# Designing a nanobody against an Aureispira cytochrome c domain

The target was a cytochrome c domain-containing protein from Aureispira.

Target sequence: MNQTIRWVLLPAFLCLISCTSETTVADTPQPTAKVTSSIESKEGKKLFLQHCASCHNMNMVDDMTGPALYKVTERWSNKEDLIHFIQNPQELINNNHERAVKIAALWPSEMTAFPQLDSVAIEAILAFVDEKGAKNK

Starting nanobody, numbered sequentially along the chain: QVKLEESGGGLVQAGRSLRLSCAASEHPSSNSAMGWFRQAPGKERESVAVIILKGGIISYADSVKGRFTISRDNAKKTLYLQMNSLKPEDTAVYYCAAKDLRKGRSFSWGQGTQVTVSS

Predicted complex (target, then binder):
């Protein structure tokens, strides 16, 4: 009785083949993750030395005035909260963020706010932290 | 400005127990943390156990988990640290501390009480 059912057929299958013709740029070398990581780690090292090293050990595995930072991203439920904590720690503490209030209670020295560091700069710092900590673990 | 006074320190053999007390001059605010810190010779002061009063969140240093218990008697304005299975590496000056977690506040510290654990 119903003639409308027959449109689920194979014509959509043929459209997938046309996407493969765009692989003509396959011979262009892409920068390796190693090269990109090295560039980010150099900028991250500069920023770490400028802003972080006075309180956080450069070896990333020993505590100083502040905690050792190796694997710090794993101590946070998400990276965005870690970035916001670096930019404005007191905002998270005032809002009773569980990780932020634990840090404030556990460490006698307060972490300075860095509102001038954007997420790109902070991710570069975190890449340096990961690289350095992995070497010194 | 809360005043903190520790008591209960002393010399004790390894494997034994000790209980520290900290009397507070007034109730801390609901936005406060209270805790015990310790400082061994030549080392920086480190947290041992803390209570974040809002929510009753307790945190211990890994080195003392399962051996030490922090507790509070609100009516007596007293913070306790029960220290069981003491080890020589627990030897330090123990400080009671309180901090309002709001901006512009710093820790209030007691004068400290010596704990010495002999082997």
């Amino acid at each position: 009785m119903n003639q409308t059912i027959r449109w689920v057929l194979l014509p959509a299958f043929l459209c997938l083949i046309s996407c493969t013709s765009e692989t003509t740029v396959a011979d262009t070398p892409q920068p390796t993750a190693k090269v990109t990581s090295s560039i980010e780690s150099k900028e991250g090292k500069k920023l770490f030395l400028q802003h972080c090293a006075s309180c956080h050990n450069m070896n990333m595995v020993d505590d100083m005035t502040g905690p050792a930072l190796y694997k710090v991203t794993e101590r946070w439920s998400n990276k965005e909260d870690l970035i916001h904590f670096i930019q404005n720690p007191q905002e998270l503490i005032n809002n009773n963020h569980e990780r932020a209030v634990k840090i404030a209670a556990l460490w006698p020295s307060e972490m300075t706010a860095f509102p001038q560091l954007d997420s790109v700069a902070i991710e570069a710092i975190l890449a340096f932290v990961d690289e350095k900590g992995a070497k010194n673990k | 400005q809360v005043k903190l006074e520790e008591s209960g320190g002393g010399l004790v053999q390894a494997g034994r127990s000790l209980r520290l007390s900290c009397a507070a001059s007034e109730h801390p605010s609901s936005n406060s943390a209270m805790g015990w810190f310790r400082q061994a010779p030549g080392k920086e002061r480190e947290s041992v156990a803390v209570i974040i009063l809002k929510g009753g969140i307790i945190s211990y240093a890994d080195s003392v988990k399962g051996r030490f218990t922090i507790s509070r008697d609100n009516a007596k304005k007293t913070l306790y640290l029960q220290m069981n299975s003491l080890k020589p590496e627990d030897t330090a000056v123990y400080y009671c501390a309180a901090k309002d977690l709001r901006k512009g506040r710093s820790f209030s510290w007691g004068q400290g009480t010596q704990v010495t654990v002999s082997s």

All structures were predicted, and every outcome came from comparing computed interfaces rather than from measurement.

## The surface facing target residues Ala104 to Glu110

Design 1 combined K54P in CDR2 with F107Y in CDR3. Binder Lys54 had rested on target Asn96, and binder Phe107 on target Pro108. The mutant was predicted to grip more tightly than the starting nanobody and became the reference. Pro54 only grazed target Asn96, while Tyr107 lay against target Ala105 and hydrogen-bonded to its backbone. This comparison alone could not apportion the gain.

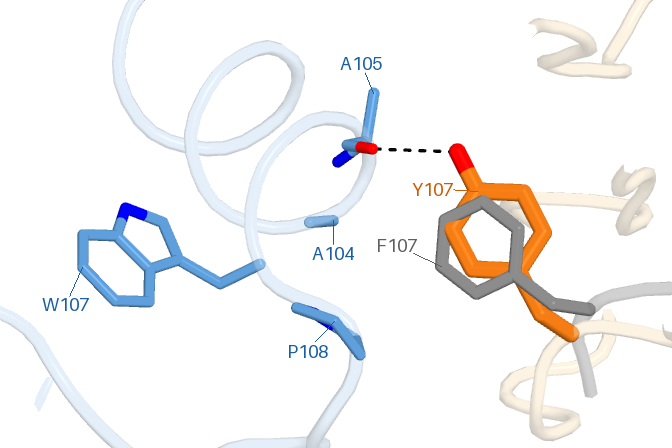
F107Y beside target Ala105 and Pro108, with the old side chain gray, the new one orange and target residues blue. These views use one predicted model apiece and draw its polar contacts as dashes; the text counts only contacts that most of the models share.

Design 2 paired A33M in CDR1 with K99H in CDR3. Binder Ala33 had touched target Ala105, while Lys99 had formed a salt bridge with target Glu110 and a hydrogen bond to the target's Ala104 backbone. The computed outcome was a loss of binding. Met33 kept its contact, but His99 made neither polar interaction. That may explain the loss, although binder Arg105 and Tyr107 took over those partners.

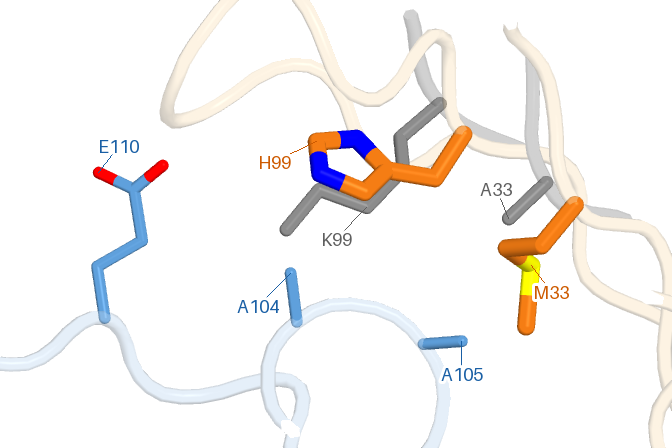
K99H and A33M with target Ala104, Ala105 and Glu110.

Design 3 introduced V50L in CDR2 and G104N in CDR3. Binder Val50 had packed against target Leu106, and Gly104 had brushed target Gln90 and Glu110. The pair was predicted to be detrimental to binding. Leu50 reached target Ala105 as well as Leu106, while Asn104 had no lasting contact. Crowding by leucine or loss of glycine's flexibility could have been responsible.

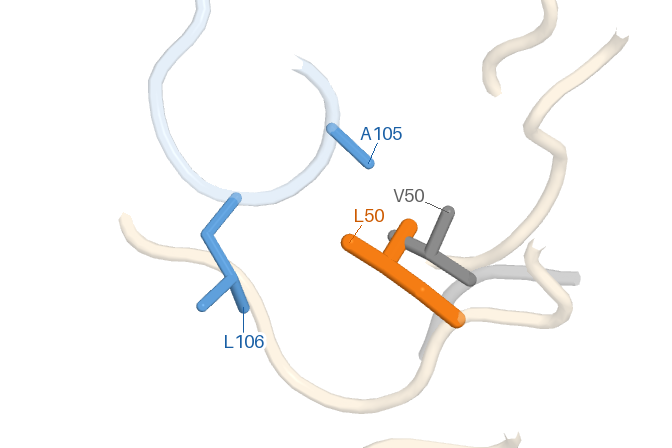
V50L with target Ala105 and Leu106.

Design 4 made the reversion Y107F, removing the tyrosine that had touched and hydrogen-bonded to target Ala105. Its affinity was estimated to be higher than that of the reference, which it replaced. Phe107 contacted both Ala105 and Pro108 of the target, suggesting that a plain aromatic ring suited this nonpolar patch. Only K54P now differed from the start, so the earlier gain could be traced to proline, perhaps through loop stiffening.

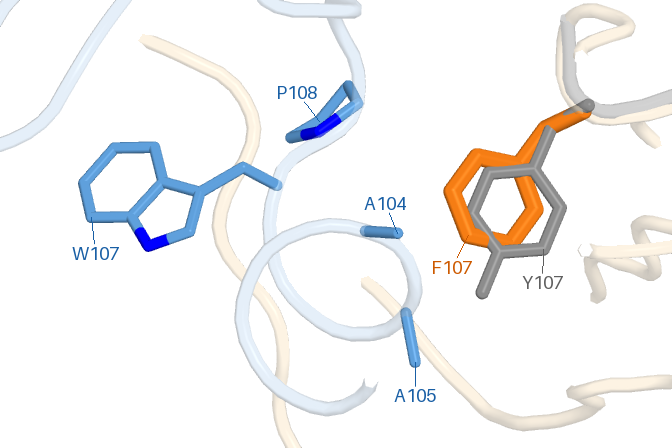
Y107F with target Ala105, Trp107 and Pro108.

Design 5 combined K99R and F107W, changing the binder's partners for target Ala104 and Glu110 and for target Ala105 and Pro108, respectively. The nanobody was expected to grip far more loosely than the reference. No reliable binding geometry emerged. Both mutations kept their chemical class but added bulk, so space may have been limiting.

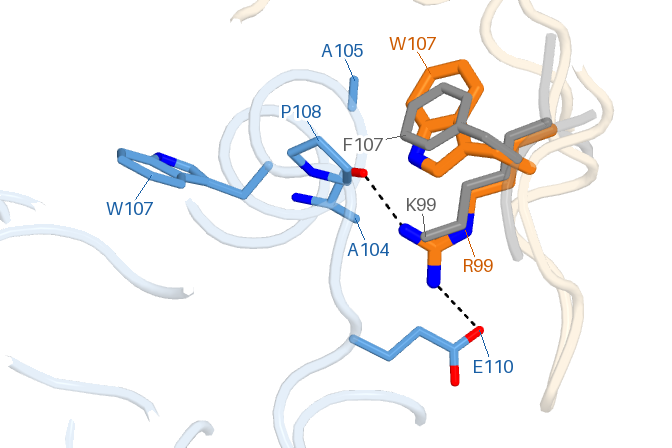
F107W and K99R with target Ala104, Ala105, Pro108 and Glu110.

Design 6 carried K99L alone, replacing the lysine that bonded to target Ala104 and Glu110. The modelled result was a large loss of binding. Leu99 still touched target Ala104 but could form neither polar interaction, and binder Ala33 and Ser59 lost contacts too. The lysine's charged tip therefore appeared to anchor the interface.

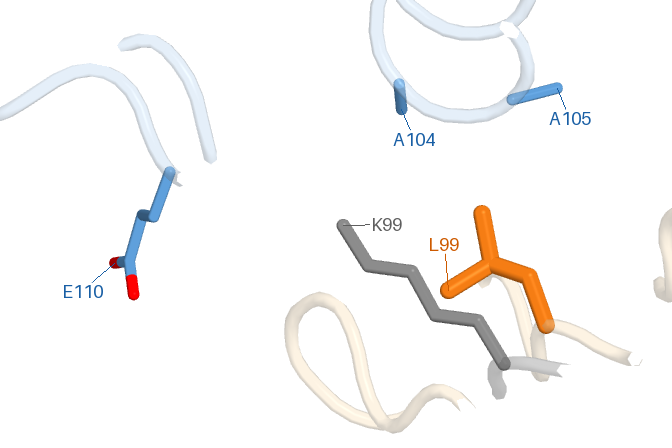
K99L with target Ala104, Ala105 and Glu110.

## CDR2 and CDR3 along the target's helices

Design 7 introduced S59K in CDR2, where serine had lain against target Leu106. The mutation was predicted to be strongly detrimental to binding. Lys59 lay instead against target Lys102, and repulsion between the two positive charges was the likely cause.

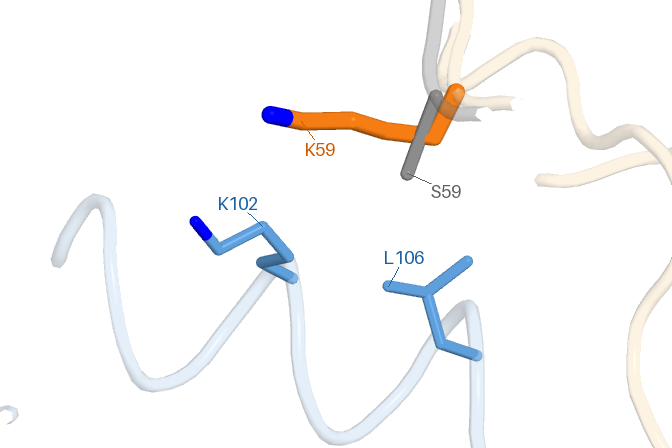
S59K with target Lys102 and Leu106.

Design 8 paired I52Q in CDR2 with R105H in CDR3. Binder Ile52 had packed against target Lys102 and Ala105, while Arg105 had skimmed target Glu110. Affinity was estimated to be far below that of the reference. His105 remained peripheral, Gln52 lost target Lys102, and binder Arg102 let go of target Asn94. Reduced nonpolar packing at position 52 was a plausible cause, though neither mutation was tested alone.

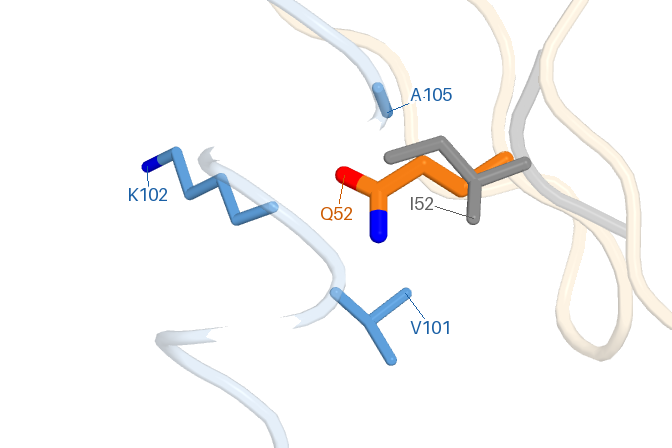
I52Q with target Val101, Lys102 and Ala105.

Design 9 made R102Q in CDR3, where arginine had touched target Asn94 and hydrogen-bonded to its backbone. The mutant was predicted to grip about as tightly as the reference, which was retained. Gln102 reproduced both contacts, suggesting that they did not need a positive charge.

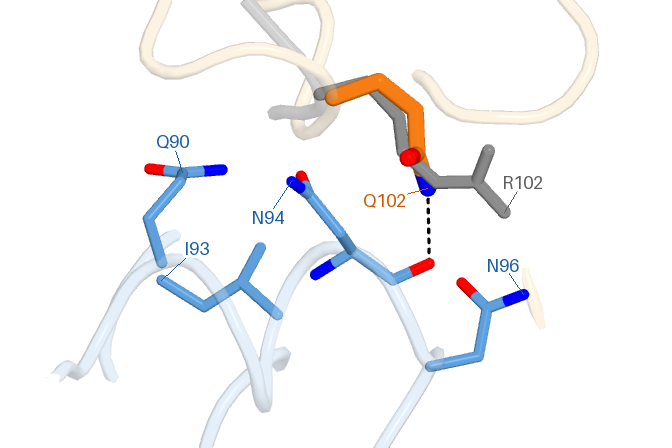
R102Q with target Gln90, Ile93 and Asn94.

Design 10 applied F107R to the ring resting on target Ala105 and Pro108. The computed outcome was a large loss of binding. Binder Arg107 hydrogen-bonded to the backbone of target Ala104 and Trp107 but gave up the ring's packing. The new polar bonds apparently could not repay the lost nonpolar contact.

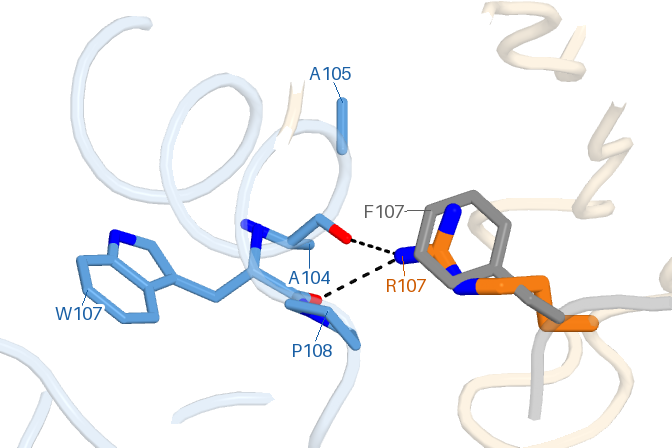
F107R with target Ala104, Ala105, Trp107 and Pro108.

Design 11 combined I52L and F107I. Both original residues had touched target Ala105, with Ile52 also meeting target Lys102 and Phe107 target Pro108. Together the mutations were predicted to be severely detrimental to binding. The nanobody could not be placed reliably. Both replacements were hydrophobic, so shape probably mattered at one or both positions.

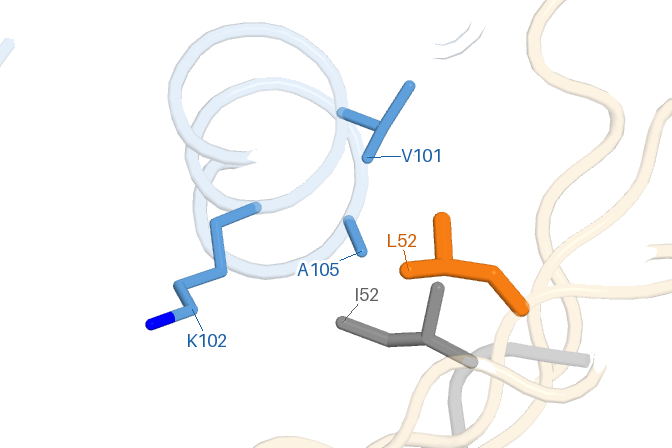
I52L with target Val101, Lys102 and Ala105.

## The rim of the interface and the contacts around target Ala105

Design 12 introduced R105N and S106G at two CDR3 residues that had only grazed target Glu110. Its affinity was estimated to be higher, and it became the reference. Asn105 had no persistent contact and Gly106 stayed marginal, but in the binder's framework Arg45 now met target Pro108 and Ser47 hydrogen-bonded to the target's Leu106 backbone. The altered loop may have let the framework settle closer, though neither mutation could be credited alone.

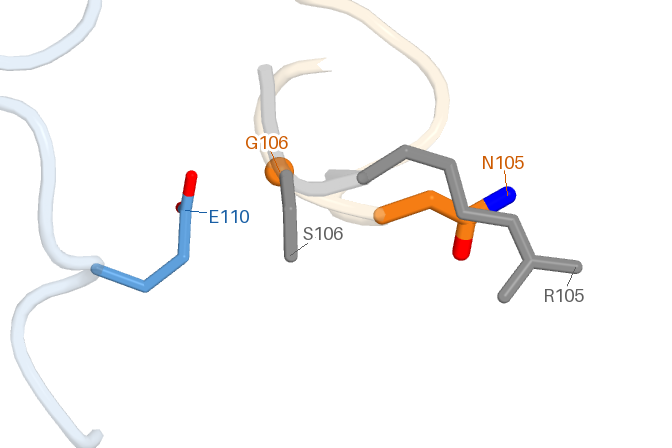
S106G and R105N with target Glu110.

Design 13 made A33N, where the binder's alanine had sat against target Ala105. The nanobody was expected to hold the target far more loosely than the reference did. No dependable complex was obtained. A larger, polar side chain probably fitted poorly against the target's methyl group.

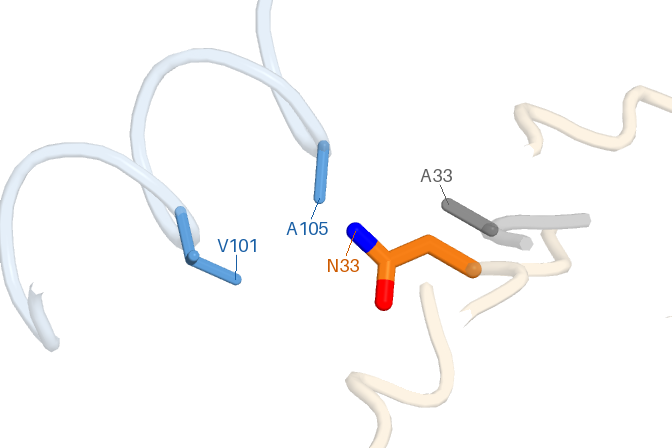
A33N with target Val101 and Ala105.

Design 14 paired I52Y with K99E. Binder Ile52 had touched target Lys102 and Ala105, and Lys99 had bonded to target Ala104 and Glu110. The predicted result was a large loss of binding. The new contacts could not be assigned with confidence, but Glu99 may have repelled target Glu110, and tyrosine may have crowded the helix.

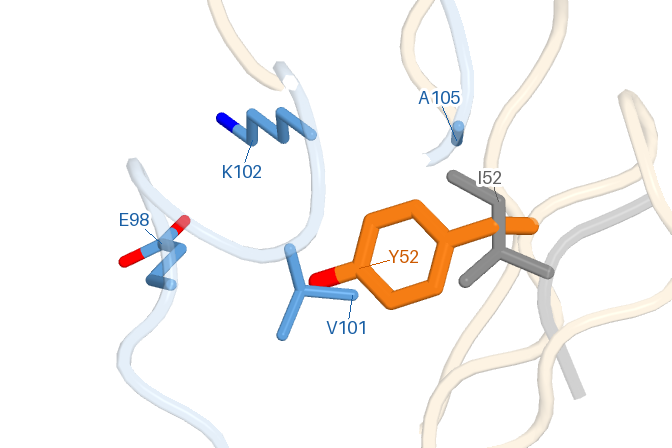
I52Y with target Glu98, Val101, Lys102 and Ala105.

Design 15 combined P54Y and S59I. Binder Pro54 had brushed target Asn96, and Ser59 had touched target Leu106. The pair was predicted to be neutral for binding and was not kept. Tyr54 packed against target Asn96, and Ile59 against target Lys102 and Leu106. The contacts did not explain why this extra packing brought no gain.

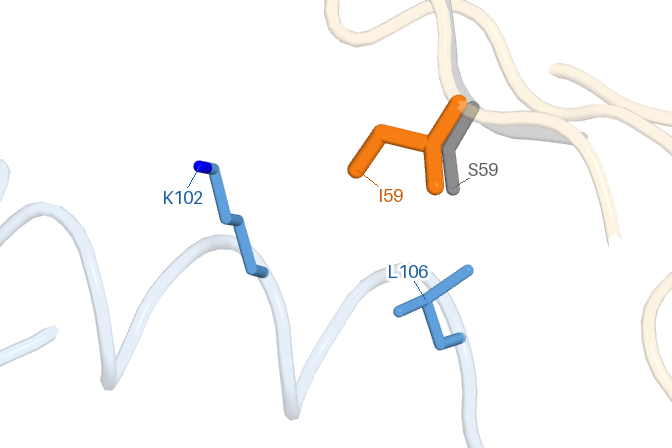
S59I with target Lys102 and Leu106.

Design 16 applied G106N to the binder glycine lightly touching target Glu110. Affinity was estimated to be lower than that of the reference. Asn106 found no stable partner. With so little contact at stake, glycine's backbone freedom may have been what mattered.

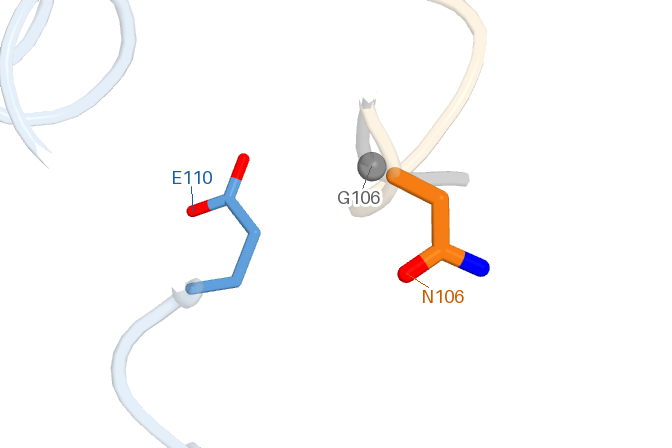
G106N with target Glu110.

Design 17 paired L101Y with F107I in CDR3. Binder Leu101 had made a backbone hydrogen bond to target Gln90 and covered target Ala104 and Ala105, while Phe107 had met target Ala105 and Pro108. The mutant was predicted to grip far more loosely than the reference. Its position on the target was uncertain. F107I had also appeared in design 11, making loss of the ring a suspect, but it was never tested alone.

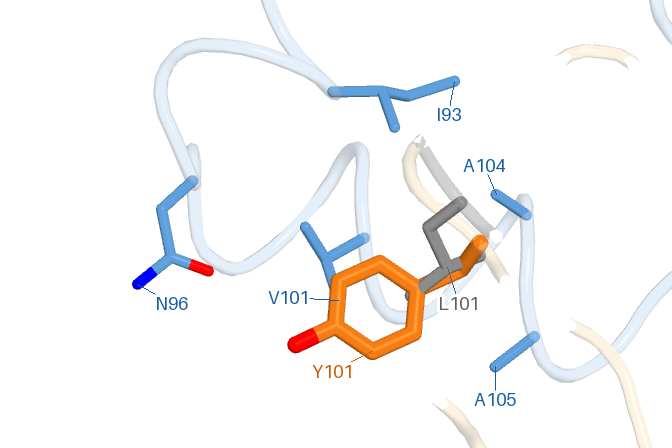
L101Y with target Val101, Ala104 and Ala105.

## The interface as a whole

The best design was design 12, carrying K54P, R105N and S106G. It was predicted to bind far better than the starting nanobody, through a confidently modelled interface.

Final sequence: QVKLEESGGGLVQAGRSLRLSCAASEHPSSNSAMGWFRQAPGKERESVAVIILPGGIISYADSVKGRFTISRDNAKKTLYLQMNSLKPEDTAVYYCAAKDLRKGNGFSWGQGTQVTVSS

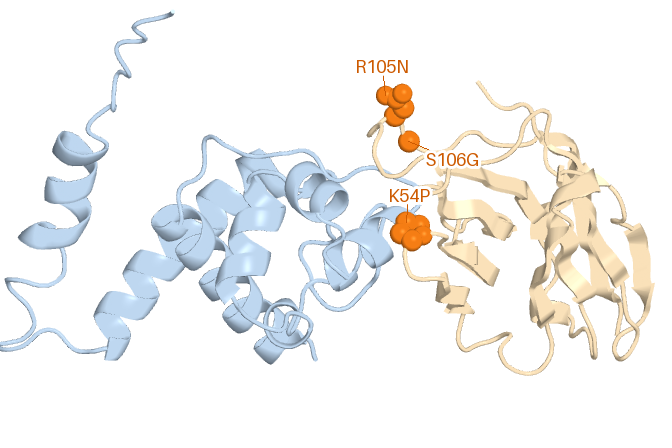
The final complex, with the target pale blue, the binder pale orange and side chains that differ from the start as orange spheres.

The predictions favored a closely fitted, largely nonpolar surface over target Ala105, Leu106 and Pro108. The binder supplied it with a small Ala33, aliphatic Val50, Ile52 and Leu101, and aromatic Phe107, supported by framework Phe37 and Trp109. Beside this patch, they favored lysine at binder position 99 to link the target's Glu110 and Ala104 backbone. At the binder's rim, they favored Pro54 over lysine and the Asn105–Gly106 pair, while position 102 accepted either arginine or glutamine.

The predictions argued against replacing binder Lys99, placing a positive charge at position 59 near target Lys102, or putting asparagine at 33 or 106 or arginine at 107. Even conservative mutations in the central patch fared poorly in the combinations tried, and added contacts alone did not ensure tighter predicted binding.